Scientist: The site on this riboflavin kinase from the Parcubacteria group mixes aromatic side chains, glycine-rich loops and charges of both signs. How does a binder cover the greasy parts while leaving the polar groups with partners or water? Our starting point is a helical minibinder of 93 residues.

The target sequence: MKVFSGVAQRGEGRAGSLGFPTANIPLGESVLSGVYAGRVEVKGKRYDAAIFADQNRGILEAYLLDFWGELYGQEMTIELGEKLRDAKSFANDDELRAAITADVERVRALAPAATR

The starting binder: QTREEREDAAAAELADPYWRLLERGEVSAEEMVEQIGKEVLRDVSIVRLLLHRHLAERLIADPSISRRDRREARRLLREVNRALRRALRRRRQ

The two are predicted to dock like this:
């Protein structure tokens, strides 16, 4: 289990342009690039999240499921879970949106109901 | 099906979980309106603007919200539509 904390910064990734706004914090060591299921604590509440790790940029980008509110500037703690897939290039926005939608659905399916 | 129609369909699906938060009482209509207002000012994506339009339209149609929140949702719908027209025009050029 790996845990990362930082102040949430506005994400610059392509996911945001497709309807999945993300928040960034610095990537700690020993995390391979890819898409992960995770949990995020912010303002005393816990959320399931799709986590996009990028070793080249040294950042974790989190898309929080069922989060409504202001995230940027808040302290955020990410618990990194299962790797869902490797980073991948997509031919167009529709394919990328579908992939992220599938990632989110997998995150939702992995989330235990008792901890929500 | 056009790009815009696909994006609108995607936005409707993305709006559903947020609407369910409202239905469960986890987010108030006031909180929903407030965040839409903040995001419209940030020049967010076309899909995110369409999502906001869907939420605003649902708020306007919901008989259980306050008159004040409905009025704000109508105001925000106009702002979202203006932002959408601008964004779509830029994309076509």

Colleague: Every structure and every effect on binding here is computed, and none is measured. Each design is compared with the parent, the best design up to that point.

Scientist: What does Gln35Lys/Arg42Glu do to the binder?

Colleague: It is predicted to weaken binding. Lys35, in helix 2, keeps the glutamine's contact with target Trp68 and its hydrogen bond to the Gly69 backbone, but no longer packs against Gly69. Glu42 trades the arginine's salt bridge with target Glu70 for one with Arg10, removing a clash of like charges, while binder Lys38 pairs with Glu70. The charges look well matched, yet that does not suffice, and either edit could be responsible.

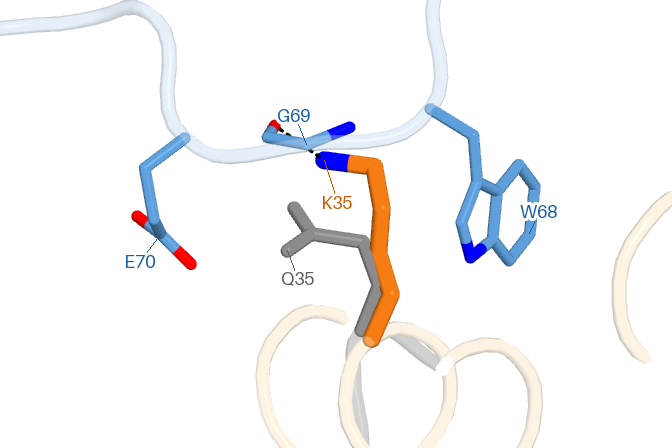
Gln35Lys near target Trp68, Gly69 and Glu70, with the old side chain gray, the new one orange and target residues blue. These views use one predicted model apiece and draw its polar contacts as dashes; the discussion ignores those that don't recur across predictions.

Scientist: And Glu31Asp/Leu55Trp?

Colleague: That is predicted to be severely damaging, and no reliable bound arrangement emerges. In the parent, Glu31 in helix 2 makes a backbone hydrogen bond to target Trp68, and Leu55 in helix 3 rests against the same residue. A bulky indole at 55 may crowd it, though the shorter Asp31 could also contribute.

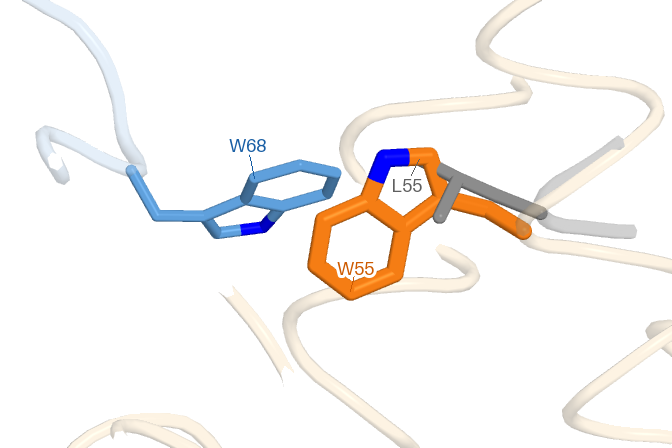
Leu55Trp beside target Trp68.

Scientist: How does Arg6His/Arg42Phe fare?

Colleague: Binding is predicted to weaken. Arg6 in helix 1 forms a salt bridge with target Asp94, which histidine only grazes. Phe42 lies against target Arg10 but cannot pair with Glu70, which again turns to binder Lys38. Losing the arginines' charge pairs is a plausible cost, though their shares cannot be separated.

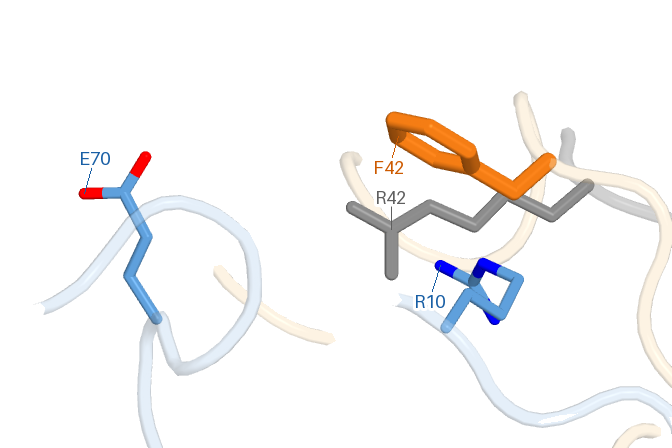
Arg42Phe with target Arg10 and Glu70.

Scientist: What about Leu51Gln?

Colleague: This edit is predicted to be advantageous, and the design becomes the parent. Leu51 in helix 3 has no consistent contact with the target, and glutamine merely brushes target Gly19 and Trp68. Elsewhere, binder His52 now packs against Trp68, and Gln35 gains a hydrogen bond to the backbone of target Glu70. The benefit may therefore be indirect, with a polar side chain letting its neighbours settle against the loop.

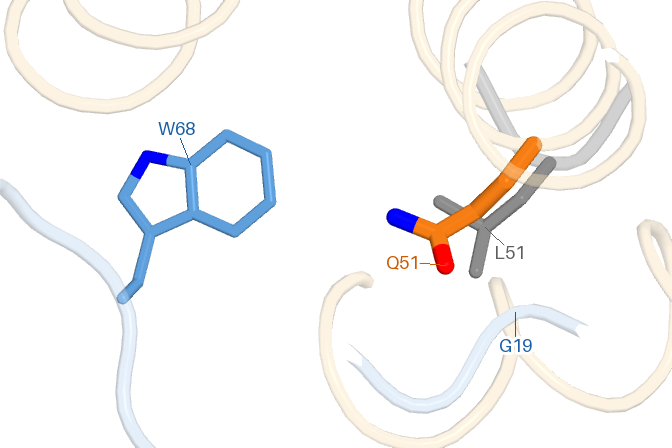
Leu51Gln near target Gly19 and Trp68.

Scientist: What happens with Ile36Arg/Leu55Gln?

Colleague: It is predicted to weaken binding sharply, leaving the complex without a dependable placement. Binder Ile36 in helix 2 and Leu55 both line the pocket around target Trp68. Putting a charge and an amide there probably spoils its hydrophobic lining. Position 55 has now changed twice, but never alone, so its own role remains uncertain.

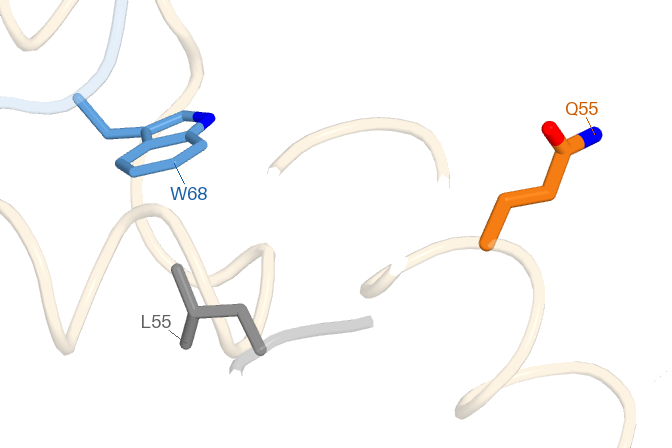
Leu55Gln overlaid on the parent's pose, beside target Trp68.

Scientist: And Gln35Arg on its own?

Colleague: The prediction is that it is highly damaging. Arginine still touches target Trp68 and forms a salt bridge with Glu70, but gives up the packing on Gly69 and the hydrogen bonds to the Gly69 and Glu70 backbone. Binder Arg42 loses its own bridge to Glu70, and His52 leaves Trp68. Like lysine earlier, a longer, charged side chain seems to fit this loop less closely than glutamine.

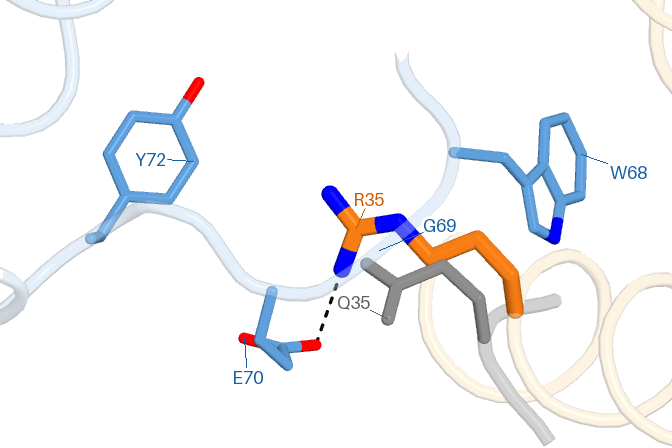
Gln35Arg among target Trp68, Gly69, Glu70 and Tyr72.

Scientist: Does Ile65Val matter?

Colleague: It is predicted to be tolerated, with essentially no change, so the parent stays. Neither side chain at this binder loop position keeps contact with the target, which is presumably why removing one carbon matters so little.

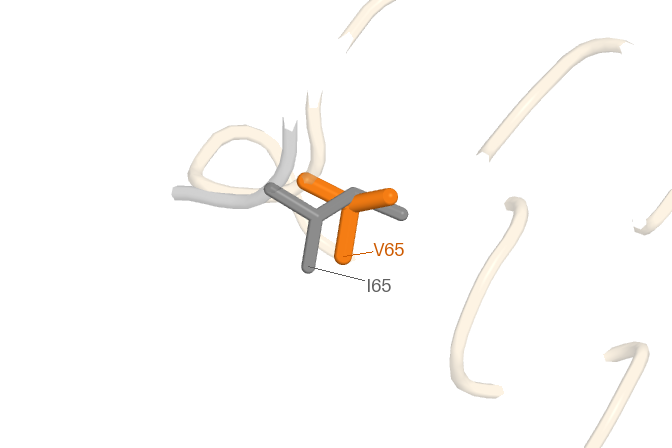
Ile65Val, with no target residue near enough to be drawn.

Scientist: What comes of Met32Ile/His52Tyr?

Colleague: A large weakening of binding is predicted. Ile32 in helix 2 packs against target Trp68 as methionine does, but Tyr52 in helix 3 hardly reaches it. Binder Gln35 loses its bond to the target Glu70 backbone, Ser45 switches its backbone partner from target Gly16 to Ser17, and Arg48 replaces Val47 against Gly19. This suggests that reshaping the pocket shifts the wider interface, through either edit or both.

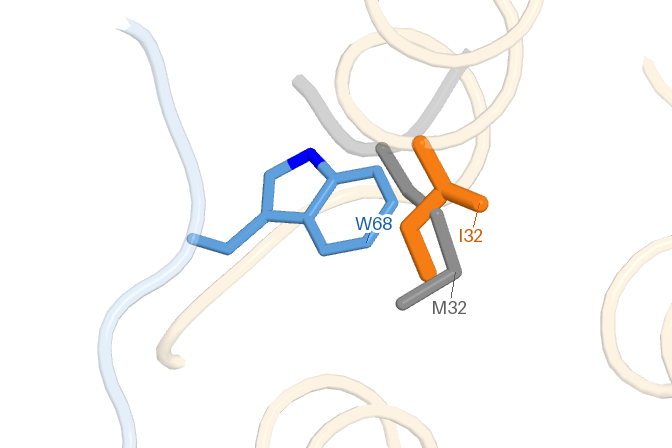
Met32Ile next to target Trp68.

Scientist: How about Lys38Arg?

Colleague: It is predicted to be tolerated without a real gain, and is not carried forward. Lys38 in helix 2 only skims target Glu70, whereas arginine forms a salt bridge with it, and binder Gln35 adds a hydrogen bond to Glu70 too. That glutamate already pairs with binder Arg42, so further partners may add little.

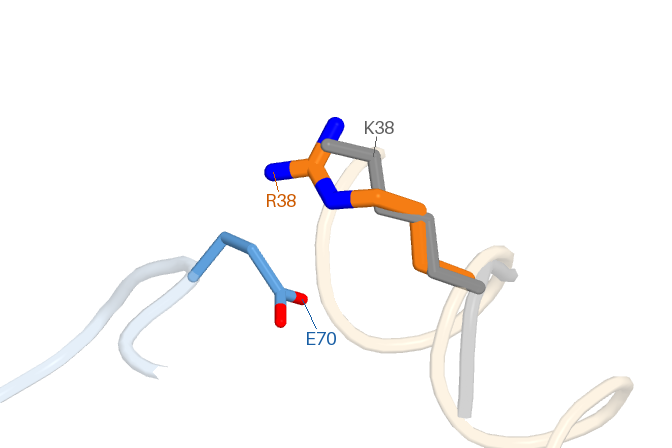
Lys38Arg with target Glu70.

Scientist: What is the outcome for Leu14Asn/Arg42Pro?

Colleague: The pair is predicted to be very damaging, with no trustworthy docked structure. In the parent, Leu14 in helix 1 covers target Gly19 and Phe20, a patch that a small polar asparagine would probably suit poorly. Proline cannot make Arg42's salt bridge with target Glu70 and may distort helix 2. Either change could account for it.

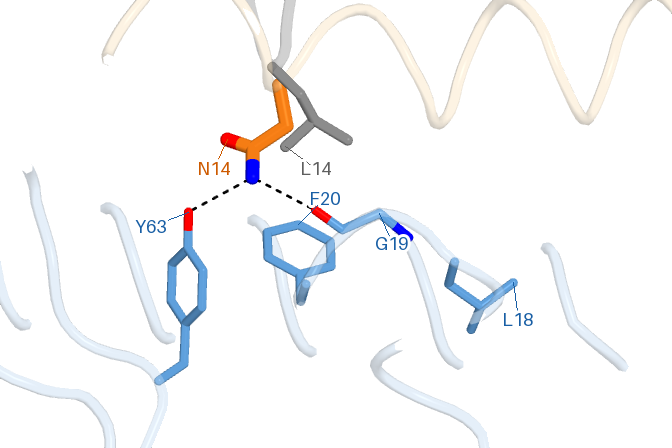
Leu14Asn near target Leu18, Gly19, Phe20 and Tyr63.

Scientist: And Tyr18Thr?

Colleague: Weaker binding is predicted. At this helix 1 position both tyrosine and threonine pack against target Trp68, so the contact partners alone do not explain it. My inference is that a broad aromatic ring covers the tryptophan better than a short branched side chain.

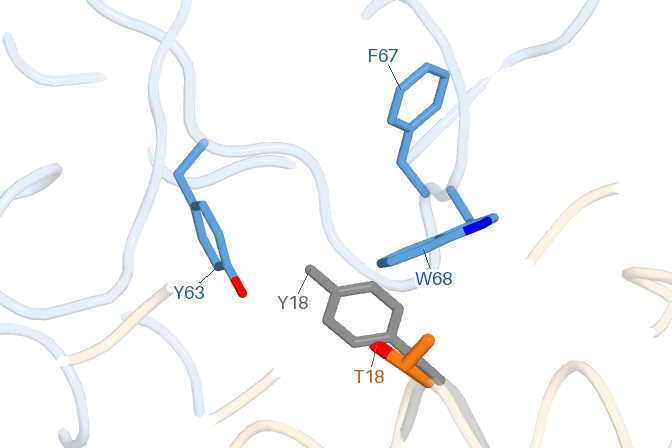
Tyr18Thr beside target Tyr63, Phe67 and Trp68.

Scientist: What does Leu14Met/Tyr18Leu give?

Colleague: It is predicted to be damaging. Met14 retains target Gly19 and Phe20 and also reaches Arg97, the new leucine at binder position 18 still meets target Trp68, and binder Gln51 gains a hydrogen bond to the Gly19 backbone. The added contacts bring no advantage. Loss of the aromatic ring would fit the threonine result, but methionine may share the blame.

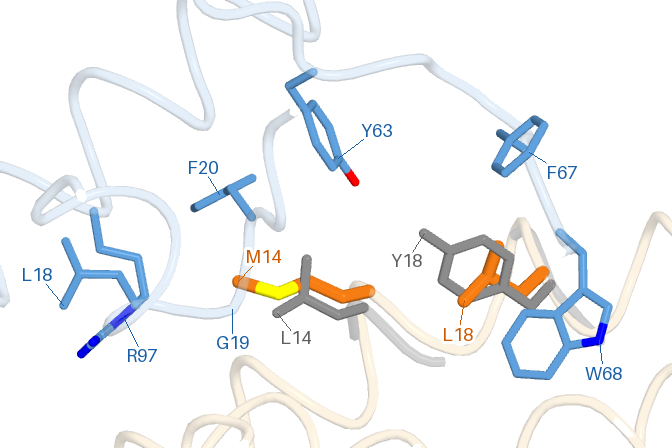
Leu14Met/Tyr18Leu with target residues including Gly19, Phe20, Trp68 and Arg97.

Scientist: How does Glu7Ile/Val27Ile turn out?

Colleague: It is predicted to weaken binding greatly. Position 7 in helix 1 is only in glancing contact with target Arg97 before and after, and loop residue 27 stays against target Trp68. Binder Ala10 does lose its packing on Arg97. Removing a negative charge near that arginine or crowding the tryptophan might matter, but the contacts offer little explanation for so large an effect.

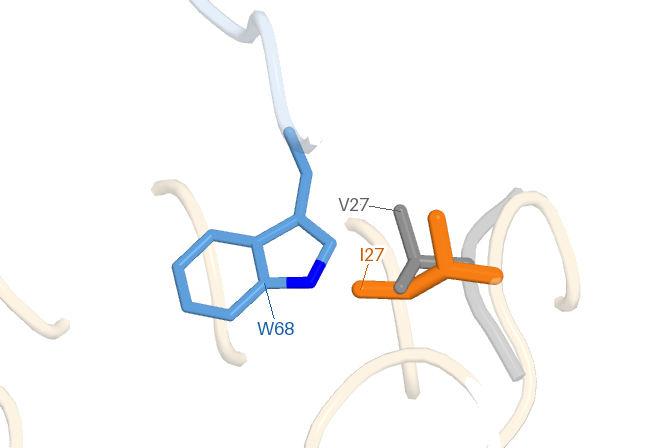
Val27Ile against target Trp68.

Scientist: What about Val33Ala/Asp43Gly?

Colleague: These edits are predicted to strengthen binding, and both join Leu51Gln in the new parent. Position 33 in helix 2 makes no lasting target contact either way, and loop residue 43 keeps its backbone hydrogen bond to target Arg10. Binder Arg42 now packs against target Arg10 and Tyr72, and Gln35 gains a hydrogen bond to Glu70. Glycine may let the loop bend more favorably, although Ala33 could contribute through the binder's own packing.

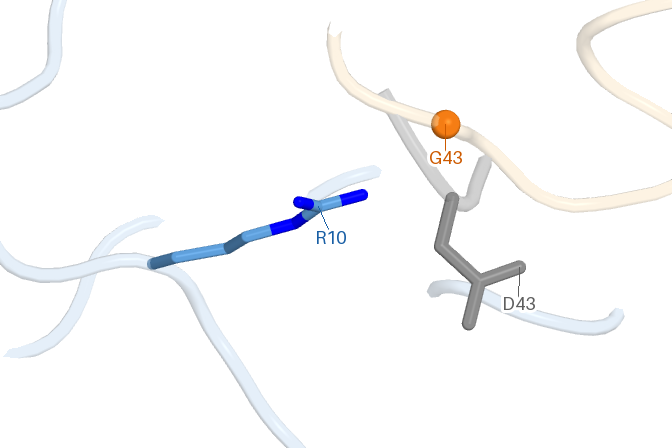
Asp43Gly near target Arg10.

Scientist: And Leu14Tyr?

Colleague: That is predicted to be strongly damaging. Tyrosine keeps target Phe20, leaves Gly19, packs against Arg97 and hydrogen bonds to Thr101, while binder Tyr18 gains a bond to target Tyr63. Farther away, binder Arg42 loses target Tyr72 and Gly43 loses its bond to Arg10. The larger ring may displace the binder, making local contacts at the expense of distant ones.

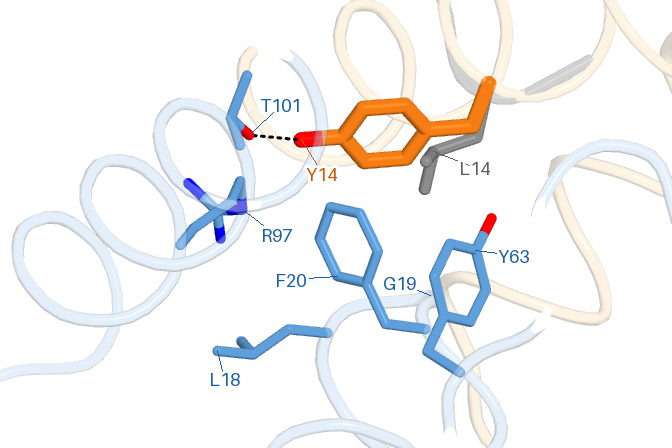
Leu14Tyr with target residues including Gly19, Phe20, Arg97 and Thr101.

Scientist: What happens with Leu14Phe/Ser45Asp?

Colleague: Binding is predicted to be much weaker. Phe14 covers target Gly19 and Phe20 as leucine does. In the binder loop, Asp45 touches target Gly16 and Ser17, but bonds to the backbone of Ser17 where serine bonds to Gly16, and binder Arg42 stops packing against target Arg10. A ring at 14 may again be too bulky, or the new charge may unsettle the loop.

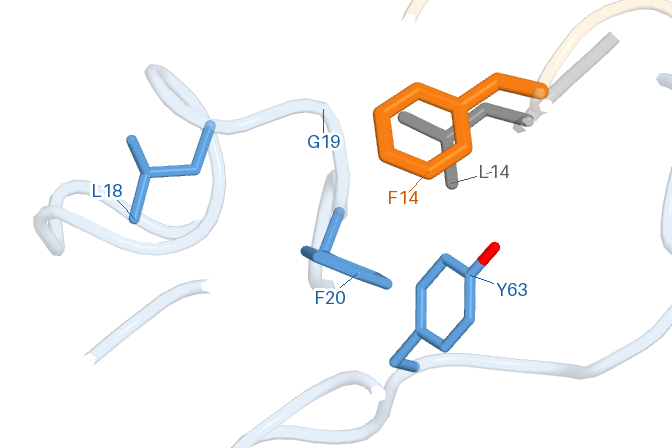
Leu14Phe near target Leu18, Gly19, Phe20 and Tyr63.

Scientist: How does Leu14Ile/Tyr18Pro do?

Colleague: It is predicted to be extremely damaging, and the binder finds no convincing position on the target. The edits alter the side chains that cover target Gly19, Phe20 and Trp68 in the parent. Proline removes the aromatic ring and probably disrupts helix 1, so this says little about isoleucine alone.

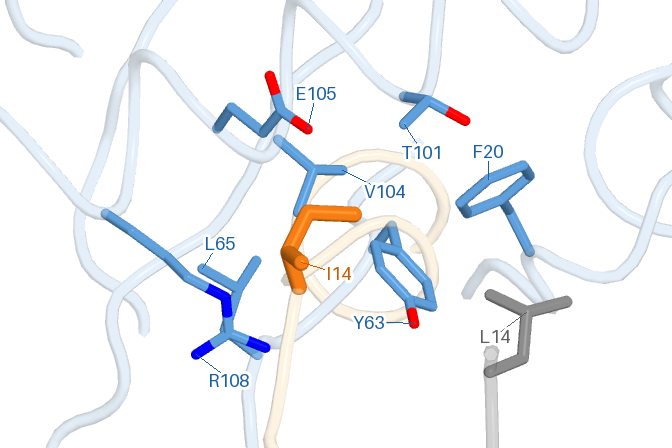
Leu14Ile superimposed on the parent's pose, with target residues including Phe20, Tyr63 and Thr101.

Scientist: And Val47Ala?

Colleague: It is predicted to be tolerated, with binding about level, and the parent is kept. Valine in helix 3 touches target Leu18 and Gly19, whereas alanine retains only Leu18. Binder Leu14 also loses Gly19 and Gln35 loses a hydrogen bond to target Glu70, but Gln51 bonds to the Gly19 backbone, which may compensate.

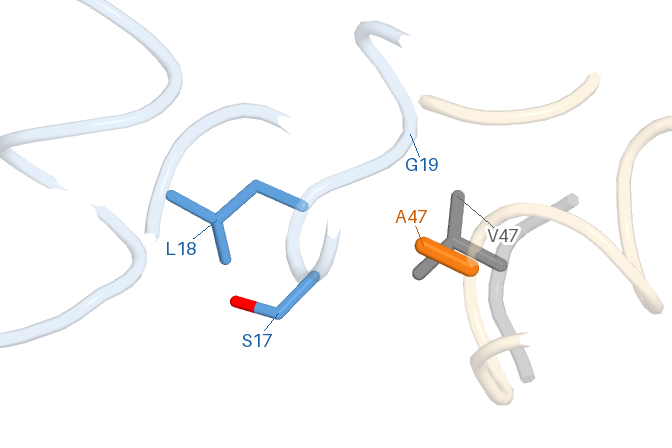
Val47Ala beside target Ser17, Leu18 and Gly19.

Scientist: Which design is best overall?

Colleague: The one carrying Val33Ala/Asp43Gly/Leu51Gln. It is predicted to bind far better than the start, and its interface is modelled with confidence.

Its sequence: QTREEREDAAAAELADPYWRLLERGEVSAEEMAEQIGKEVLRGVSIVRLLQHRHLAERLIADPSISRRDRREARRLLREVNRALRRALRRRRQ

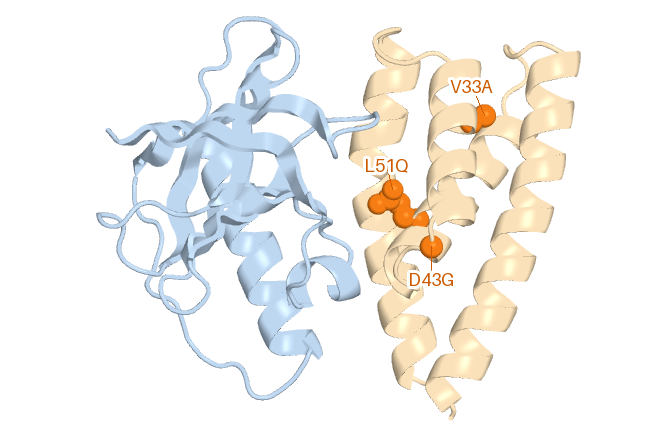
The final complex, with the target pale blue, the binder pale orange and the side chains that differ from the start as orange spheres.

Scientist: So what does this target want from a binder?

Colleague: The predictions favor a close, largely hydrophobic pocket around target Trp68, built from binder Tyr18, Val27, Met32, Ile36, His52 and Leu55, with a backbone hydrogen bond from Glu31. Tyrosine is preferred at 18, and neutral glutamine at 35, where it follows the target backbone at Gly69. Against target Phe20 they favor a medium-sized aliphatic side chain, Leu14.

Around these, the favored design keeps binder Arg6 and Arg42 paired with target Asp94 and Glu70, and small Ser45 bonded to the target Gly16 backbone. The gains come from positions whose side chains have little direct contact: polar Gln51, and the smaller Ala33 and Gly43 together. Binder positions 38, 47 and 65 accept conservative changes.

The predictions argue against bulkier or more polar residues in the tryptophan pocket, aromatic rings at 14, positive charge at 35 and prolines in the contacting helices, though much of that evidence comes from paired edits. They also warn against adding a salt bridge or hydrogen bond that disturbs the existing fit.